The target is a bacterial protein containing an AMP-binding enzyme C-terminal domain. Its site spans strands, a helix and a long loop, and we approach it with a 64-residue minibinder. Every structure and binding outcome here is computed, not measured.

Target sequence: MMAKIKQGNEIWHRMGDLGWRDKKGRIWFCGRKSHRVITKDITLFTIPCEAIFNDHPKVFRSALVGVGPHKNKKPAICIELIDKNQKINKKDLTSELLEIANQNEMTKNIVTVMYHKSFPVDIRHNSKIFREKLAAWAEKKLR

Starting binder: MTLEEQARAVLKKYTKYADELAKEAVDFLKKGYAPESVIQKLQAGFPEERRELRAIFEKYDEEQ

Modelled complex:
Amino acid sequence: MMAKIKQGNEIWHRMGDLGWRDKKGRIWFCGRKSHRVITKDITLFTIPCEAIFNDHPKVFRSALVGVGPHKNKKPAICIELIDKNQKINKKDLTSELLEIANQNEMTKNIVTVMYHKSFPVDIRHNSKIFREKLAAWAEKKLR
Amino acid sequence: MTLEEQARAVLKKYTKYADELAKEAVDFLKKGYAPESVIQKLQAGFPEERRELRAIFEKYDEEQ
Repeated sequence: MMAKIKQGNEIWHRMGDLGWRDKKGRIWFCGRKSHRVITKDITLFTIPCEAIFNDHPKVFRSALVGVGPHKNKKPAICIELIDKNQKINKKDLTSELLEIANQNEMTKNIVTVMYHKSFPVDIRHNSKIFREKLAAWAEKKLR
Repeated sequence: MTLEEQARAVLKKYTKYADELAKEAVDFLKKGYAPESVIQKLQAGFPEERRELRAIFEKYDEEQ
């Protein structure tokens, strides 16, 4: 499947990946098309949303997942902390992350923060995150 | 040092996948991907790792 690239802030896709081109002509990853979170109102793309949370100094990595019924998913941001043994106040960290999310148009609708001790990853593929497993975990935890 | 060698030198401090990731990163940068977007794609989780990669990748990008 061939990617289509358009100038400006247009979204393109290539082999299941989504991206956009900025005004300087540089290409930005959006993430896998299959991993986007389609809510009732908007569609959230993984890589740009996760980048907002990954910028926090206590966050090792984050993963955006959708919870709930098809086409009416609710976004949840899953967090893996850099220091798994450090006692931290997760209530305070959650408040910090939600404030950061609220200040960005892409992430302002993310109101659920979850903490996972160690993301399920495919160790044969550069520790690629198993998002389906993480989404199932989030679904169960939020019930 | 080549771009790939520089990236590998940083990545090997943080992951056993440094060879593969360095090659992938260089390929994306040569295709015009933004340095910060490549860093996020690599899932570089440590702040010092991201800082070192950013310095290397942005310098390459500016020289293009």

Initially, the binder's Gly32 and Ala34 pair backbones with the target's Ile27, beside the strand's aromatic Trp28 and Phe29. Binder helix 3 reaches the target's Ala51 and Asn54, while binder Tyr17 meets the loop around target Asn126. Swaps are always in the binder, and each candidate faces the incumbent, the best design so far.

In helix 2, Phe28 rests against the target's Phe29. Is p.Phe28Tyr expected to enhance or reduce affinity? It is expected to do neither, and the incumbent stays. Tyrosine keeps the contact, so the ring probably does the work while the hydroxyl is merely tolerated.

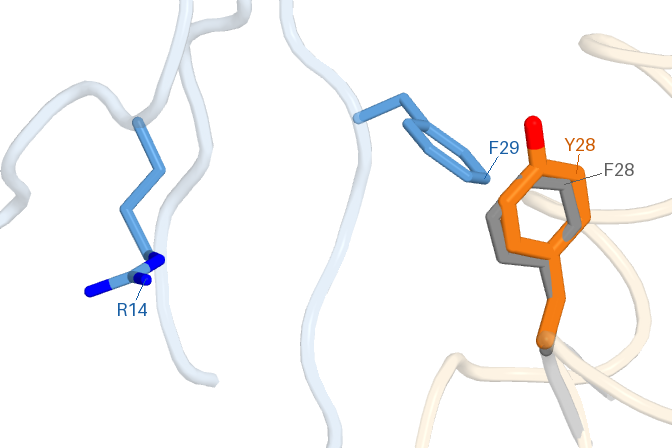
Here p.Phe28Tyr appears near target Arg14 and Phe29, with the old side chain gray, the new one orange and target residues blue. Throughout, dashed lines are the polar contacts of just the one model drawn; some don't hold up in repeat predictions, and the text doesn't count them.

Take that same ring against the target's Phe29. Will the target be bound less tightly after p.Phe28Ile? Yes, far less tightly, the prediction says, and no reliable binding arrangement emerges. Isoleucine is hydrophobic too, but shorter and branched, which suggests this position needs a flat aromatic face.

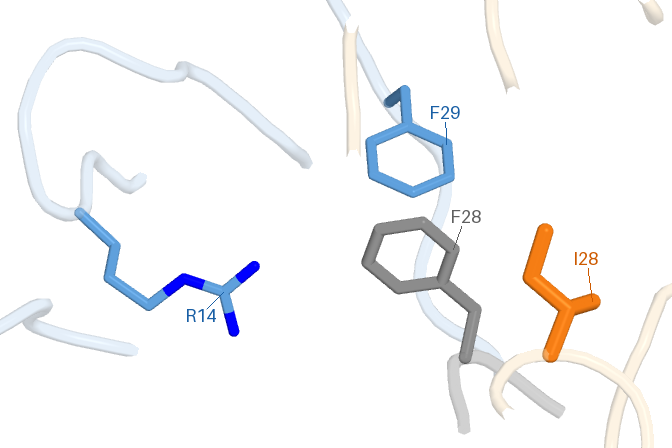
The p.Phe28Ile variant is laid onto the earlier pose, near target Arg14 and Phe29.

Lys41 in helix 3 lies against target Phe29, loop residue Phe46 against target Phe60, and Asp61 in helix 4 forms a salt bridge with target Arg26. Is p.Lys41Arg + p.Phe46Gly + p.Asp61Glu a stronger binder? Yes, it is predicted to be stronger, and all three swaps carry forward. Arg41 additionally reaches target Ile47, while Gly46 and Glu61 only graze their old partners. The binder's Gln43 and Arg50 gain hydrogen bonds to target Arg61 and Phe60, respectively. Arginine's reach or glycine's flexibility may improve the seating, but we cannot apportion credit.

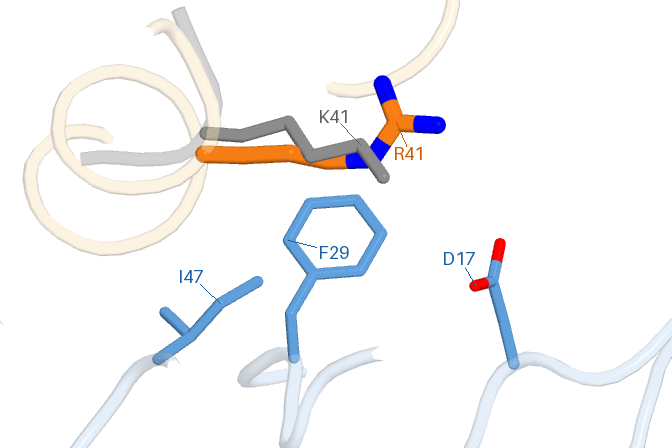
The p.Lys41Arg swap is shown with target Asp17, Phe29 and Ile47.

Loop residue Gln43 now hydrogen-bonds through its backbone to target Arg61. Does p.Gln43Glu affect binding? It doesn't appear to in the model, so the incumbent holds. Glutamate forms a salt bridge with target Arg131 and bonds to the backbone of target Ile129, but also approaches the target's negative Glu50. Attraction and repulsion may cancel.

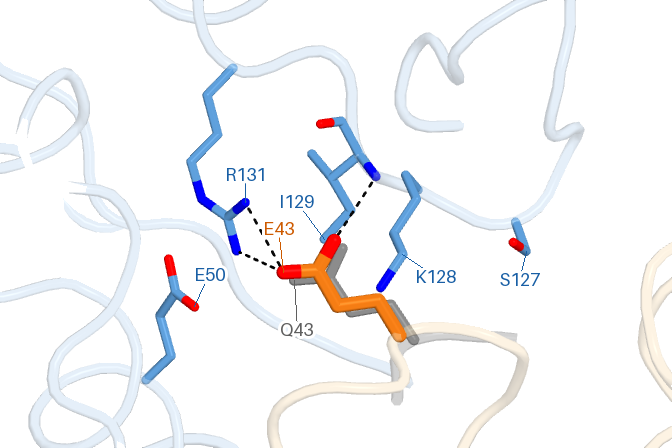
The p.Gln43Glu swap is shown with target Glu50, Ile129 and Arg131.

Gln40, in helix 3, touches target Ala51 and hydrogen-bonds to target Asn54. In which direction does p.Gln40Met push predicted binding? Sharply downward. Methionine touches more of the target helix, including Ile47 and Glu50, but gives up the hydrogen bond, and the binder's Arg41 and Gln43 lose contacts. Extra nonpolar surface seems a poor substitute for a well-placed amide.

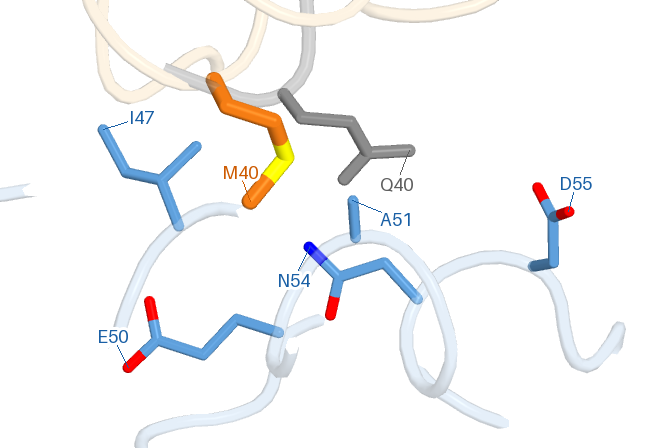
The p.Gln40Met swap faces target Ile47, Glu50, Ala51 and Asn54.

Glu36, also in helix 3, leans on target Trp28. True or false: p.Glu36Phe changes binding very little? False; modelled binding deteriorates. The ring adds contacts with target Met1 and Ala51, yet binder Arg41 loses target Ile47 and binder Gln43 loses target Arg61. The bulk may nudge the helix out of place.

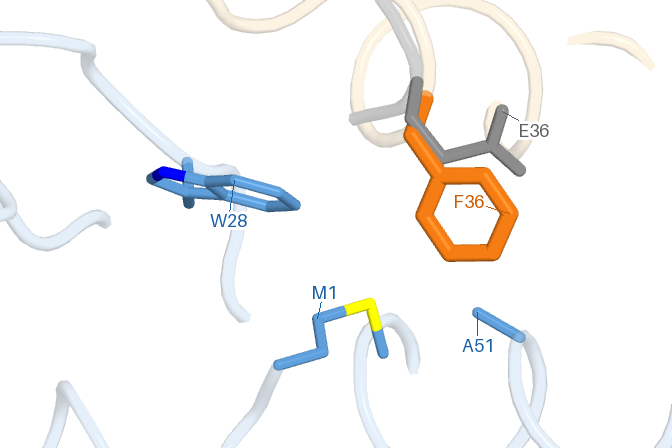
The p.Glu36Phe swap is shown with target Met1, Trp28 and Ala51.

Loop residue Tyr17 touches target Asn126, and Tyr33, in another loop, covers target Ile27 and Phe29. Arg50 in helix 4 bonds to the backbones of target Asn54 and Phe60. Should p.Tyr17Gly + p.Tyr33Phe + p.Arg50Met enhance or reduce affinity? It is expected to reduce it greatly. The binder shifts, Gly17 lets go and Met50 only brushes target Phe60, although Phe33 keeps its partners and adds target Trp28. The lost anchors are plausible causes, but neither is isolated here.

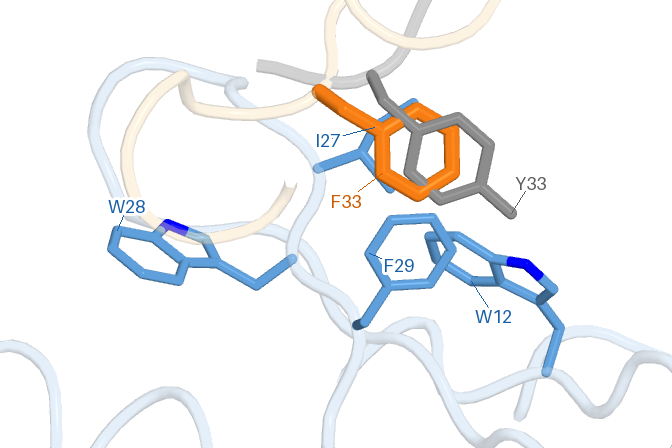
The p.Tyr33Phe swap is shown with target Trp12, Ile27, Trp28 and Phe29.

Loop residue Ala34 nestles against target Arg26 and Trp28 while pairing backbones with target Ile27. Will the target be held less tightly after p.Ala34Val? Yes, much less tightly by prediction, with no trustworthy placement of the binder. Backbone pairing demands a close approach, and valine's branches probably obstruct it.

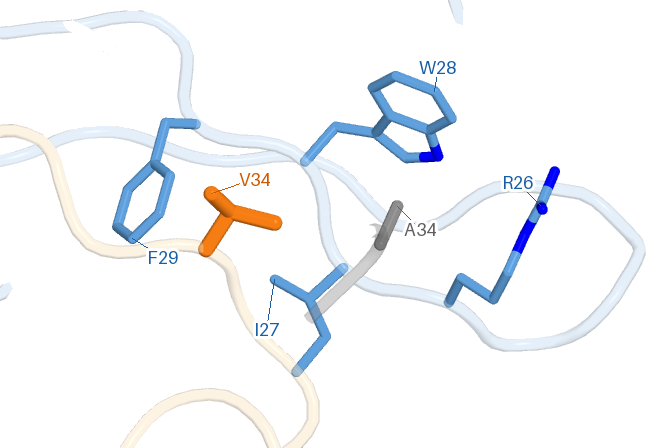
The p.Ala34Val variant is laid onto the earlier pose, beside target Arg26 through Phe29.

Lys59, in helix 4, has no lasting contact with the target. Does p.Lys59Arg make a stronger binder? No, it is predicted to bind about as well, and is not kept. Arginine finds no partner either, so exchanging positive charges here probably goes unnoticed by the target.

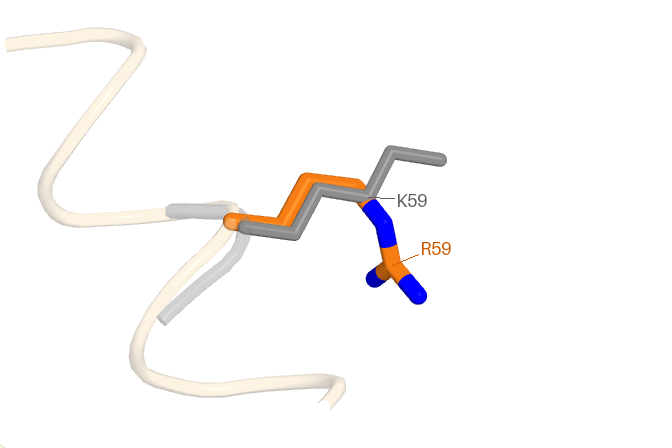
The p.Lys59Arg swap is shown with no target residue close enough to draw.

Recall that Phe28 meets target Phe29, Gln40 meets target Ala51 and Asn54, and Gln43 bonds to target Arg61. Does p.Phe28Tyr + p.Gln40Glu + p.Gln43Glu affect binding? It seems to: computed binding weakens greatly. Tyr28 and Glu40 retain their partners and Glu43 bridges to target Arg131, so the contacts do not explain it. The swaps at 28 and 43 were each neutral alone, which casts suspicion on Glu40, or on the combined negative charge near target Glu50.

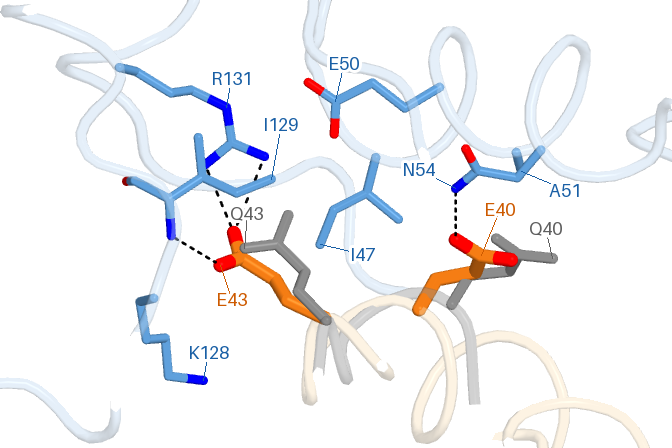
The p.Gln43Glu and p.Gln40Glu swaps are shown with target Glu50, Ala51, Asn54 and Arg131.

Tyr17 touches target Asn126, while in helix 4, Arg54 and Glu61 just skim target Asp55 and Arg26, respectively. Which way does p.Tyr17Ser + p.Arg54Ile + p.Glu61Lys push predicted binding? Steeply downward. The binder adopts a different pose, and none of the new residues holds the target. Losing the ring could matter, as could undoing the charge complementarity of helix 4.

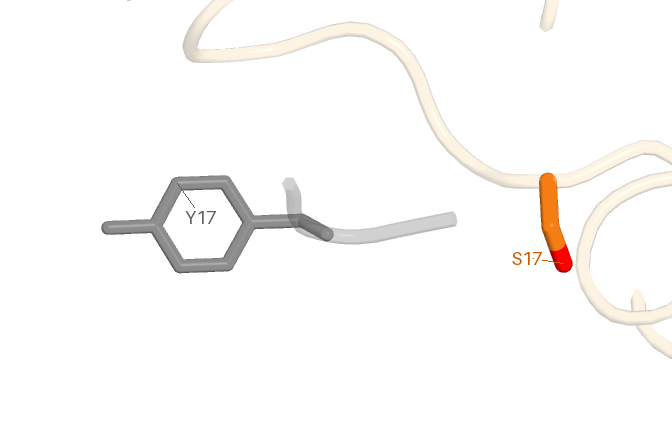
For p.Tyr17Ser, the old binder is laid onto the new pose, with no target residue close enough to draw.

Ala44, in the loop after helix 3, makes no consistent target contact. True or false: p.Ala44Leu changes binding very little? False; predicted binding improves, and this candidate becomes the incumbent. Leucine settles against target Ser127 and Lys128, and its backbone bonds to target Arg61. The binder's Thr15 and Gln43 gain hydrogen bonds to target Ser127 and Asn54, respectively, and its Tyr17 reaches target Ile123. Leucine likely fills spare room and steadies the neighboring contacts.

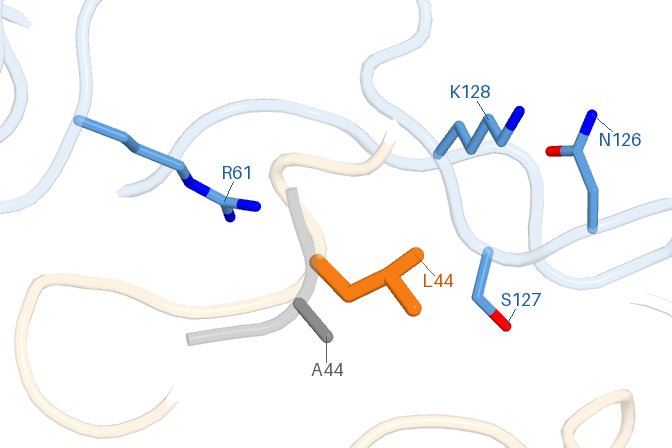
The p.Ala44Leu swap is shown with target Arg61, Asn126, Ser127 and Lys128.

Tyr17 now lies along target Ile123 through Asn126, bonding to the backbones of Ile123 and Arg124. Tyr33 covers target Ile27 and Phe29, and loop residue Gly45 grazes target Phe60 and Arg61. Is p.Tyr17Lys + p.Tyr33His + p.Gly45His expected to enhance or reduce affinity? To reduce it, by a wide margin. Lys17 retains only target Asn126, while His33 keeps its partners and His45 brushes target Phe60. Lysine probably cannot replace tyrosine's ring and hydroxyl, though either histidine may share the blame.

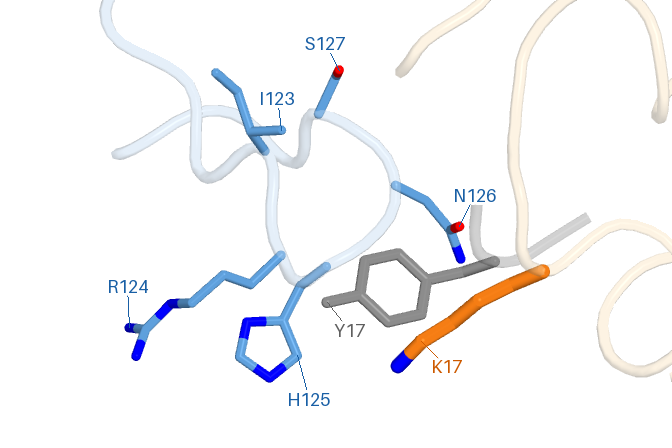
The p.Tyr17Lys swap is shown beside target Ile123 through Ser127.

Gln40 still touches target Ala51 and bonds to target Asn54. Will the target be bound less tightly after p.Gln40Arg? Yes, far less tightly in the model. Arginine touches target Ile47 and Ala51 but drops the hydrogen bond, and binder Leu44 loses its bond to target Arg61. Alongside the methionine and glutamate candidates, this suggests a preference for a neutral amide.

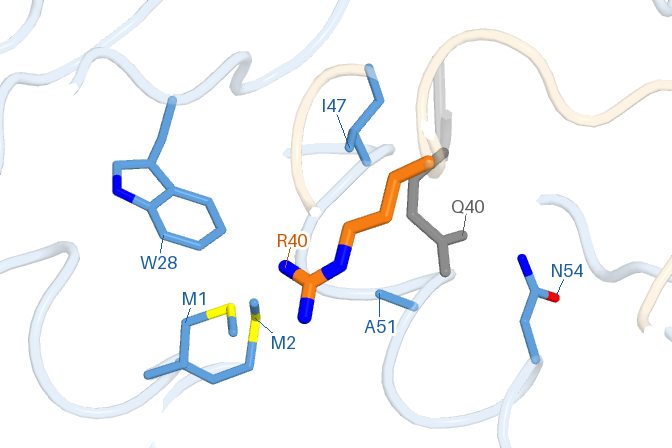
The p.Gln40Arg swap is shown with target Trp28, Ile47, Ala51 and Asn54.

Tyr17 grips the target's long loop, and Leu44 rests on its Ser127 and Lys128. Arg41 touches target Phe29 and Ile47 and forms a salt bridge with target Asp17, though it also nears the positive target Lys128. Is p.Tyr17Ile + p.Arg41Ile + p.Leu44Asp a stronger binder? No, it is predicted to be much weaker. Ile17 loses tyrosine's hydrogen bonds, Ile41 loses the salt bridge, and Asp44 trades leucine's contacts for packing with target Asn126 and a bond to target Ser127. Any of these changes could contribute.

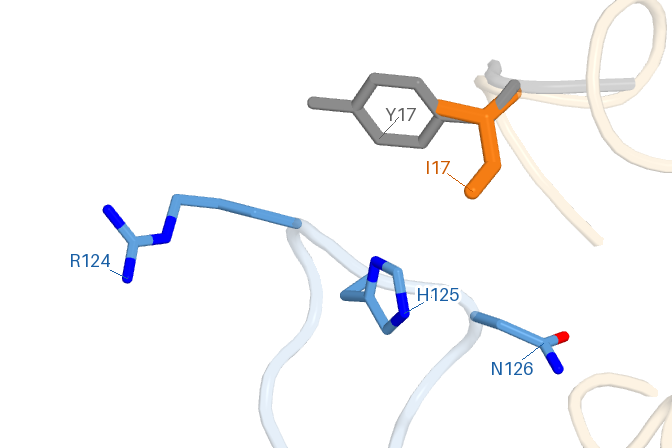
For p.Tyr17Ile, the old binder is laid onto the new pose, near target Arg124, His125 and Asn126.

Glu24 in helix 2 skims target Lys128. In helix 3, Ser37 touches target Trp28 and bonds to the backbone of target Phe29, a residue Val38 only brushes. Does p.Glu24Lys + p.Ser37Ile + p.Val38Met affect binding? It seems to: modelled binding weakens severely. Ile37 contacts both aromatics but has no hydroxyl for that bond, while Lys24 and Met38 hold nothing. Crowding at the strand is one possible cause, and charge reversal near target Lys128 another.

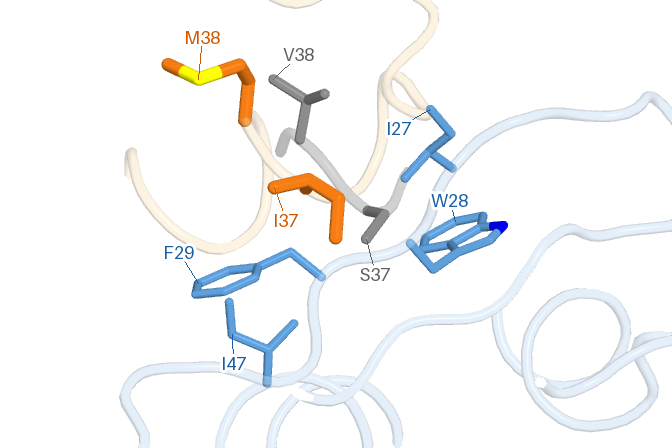
The p.Ser37Ile and p.Val38Met swaps are shown with target Ile27, Trp28, Phe29 and Ile47.

Arg50 lies against target Asn54 and bonds to the backbone of target Phe60. In which direction does p.Arg50Met alone push predicted binding? Downward. Methionine only grazes target Asn54, and the binder's Thr15 and Tyr17 lose hydrogen bonds to the long loop. Arginine's polar tip probably tethers helix 4, and its loss may explain part of the earlier triple swap containing Met50.

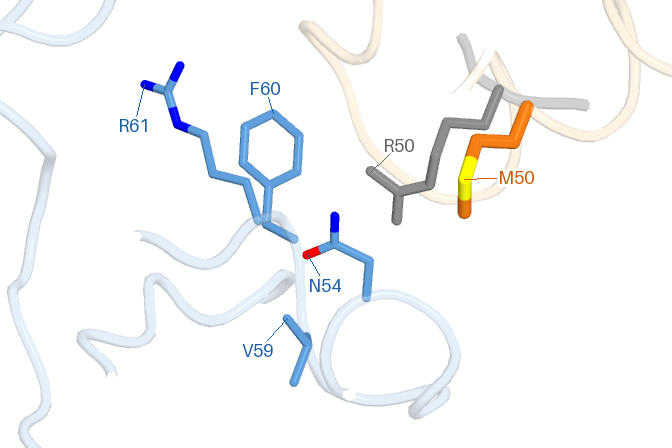
The p.Arg50Met swap is shown with target Asn54, Val59, Phe60 and Arg61.

Tyr33 covers target Ile27 and Phe29, and Val38 brushes the latter. Gln43 bonds to target Glu50, Asn54, Arg61 and Ser62 and touches target Ile129. True or false: p.Tyr33Glu + p.Val38Gly + p.Gln43Ser changes binding very little? False; predicted binding deteriorates badly. Glu33 keeps only target Phe29, and Gly38 and Ser43 have no stable partner. Serine is probably too short for glutamine's network, but the missing ring and a helix loosened by glycine could also matter.

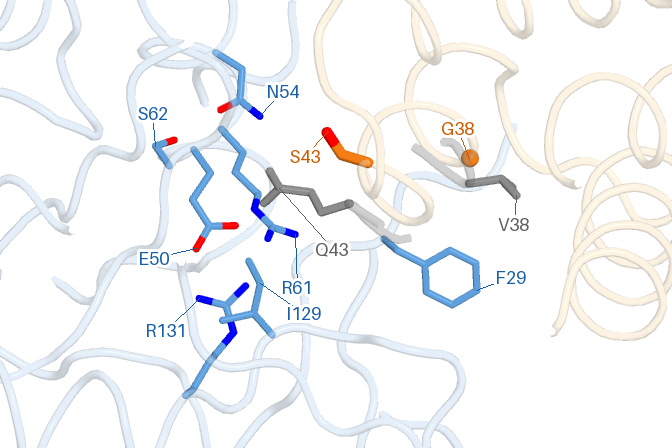
The p.Gln43Ser and p.Val38Gly swaps are shown with target Phe29, Glu50, Asn54, Arg61 and Ser62.

The best design overall is therefore p.Lys41Arg + p.Ala44Leu + p.Phe46Gly + p.Asp61Glu, predicted to bind far better than the start, with a confidently modelled interface.

Final binder: MTLEEQARAVLKKYTKYADELAKEAVDFLKKGYAPESVIQRLQLGGPEERRELRAIFEKYEEEQ

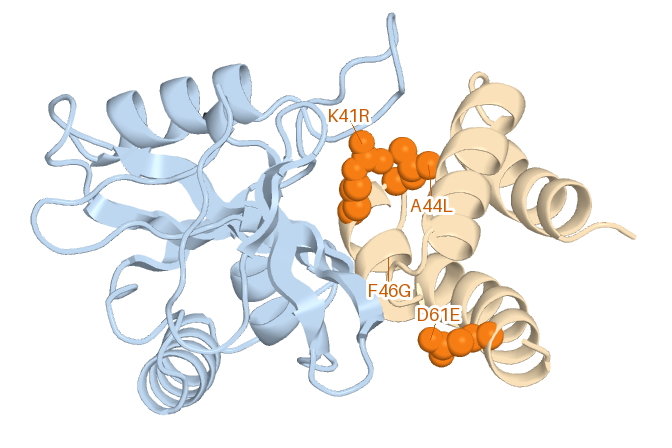
The final complex shows the target in pale blue, the binder in pale orange and side chains that differ from the start as orange spheres.

What, then, does this target want? Along its strand from Ile27 to Phe29, the predictions favor an aromatic ring at binder position 28 and a small Ala34 that permits backbone pairing. Against its helix and nearby Phe60, they favor the binder's neutral Gln40 and hydrogen-bonding Arg50. Beside its long loop, they favor a hydrophobic leucine at binder position 44. The binder's Tyr17, Tyr33, Ser37 and Arg41 also carry the modelled interface, although they were changed only in combinations. Binder position 43 appears to need a long polar side chain.

The predictions argue against branched aliphatic residues at binder positions 28 and 34, a bulky ring at 36, charge at 40, and methionine in place of the polar groups at 40 and 50. They favor filling unused space while preserving the hydrogen bonds already there.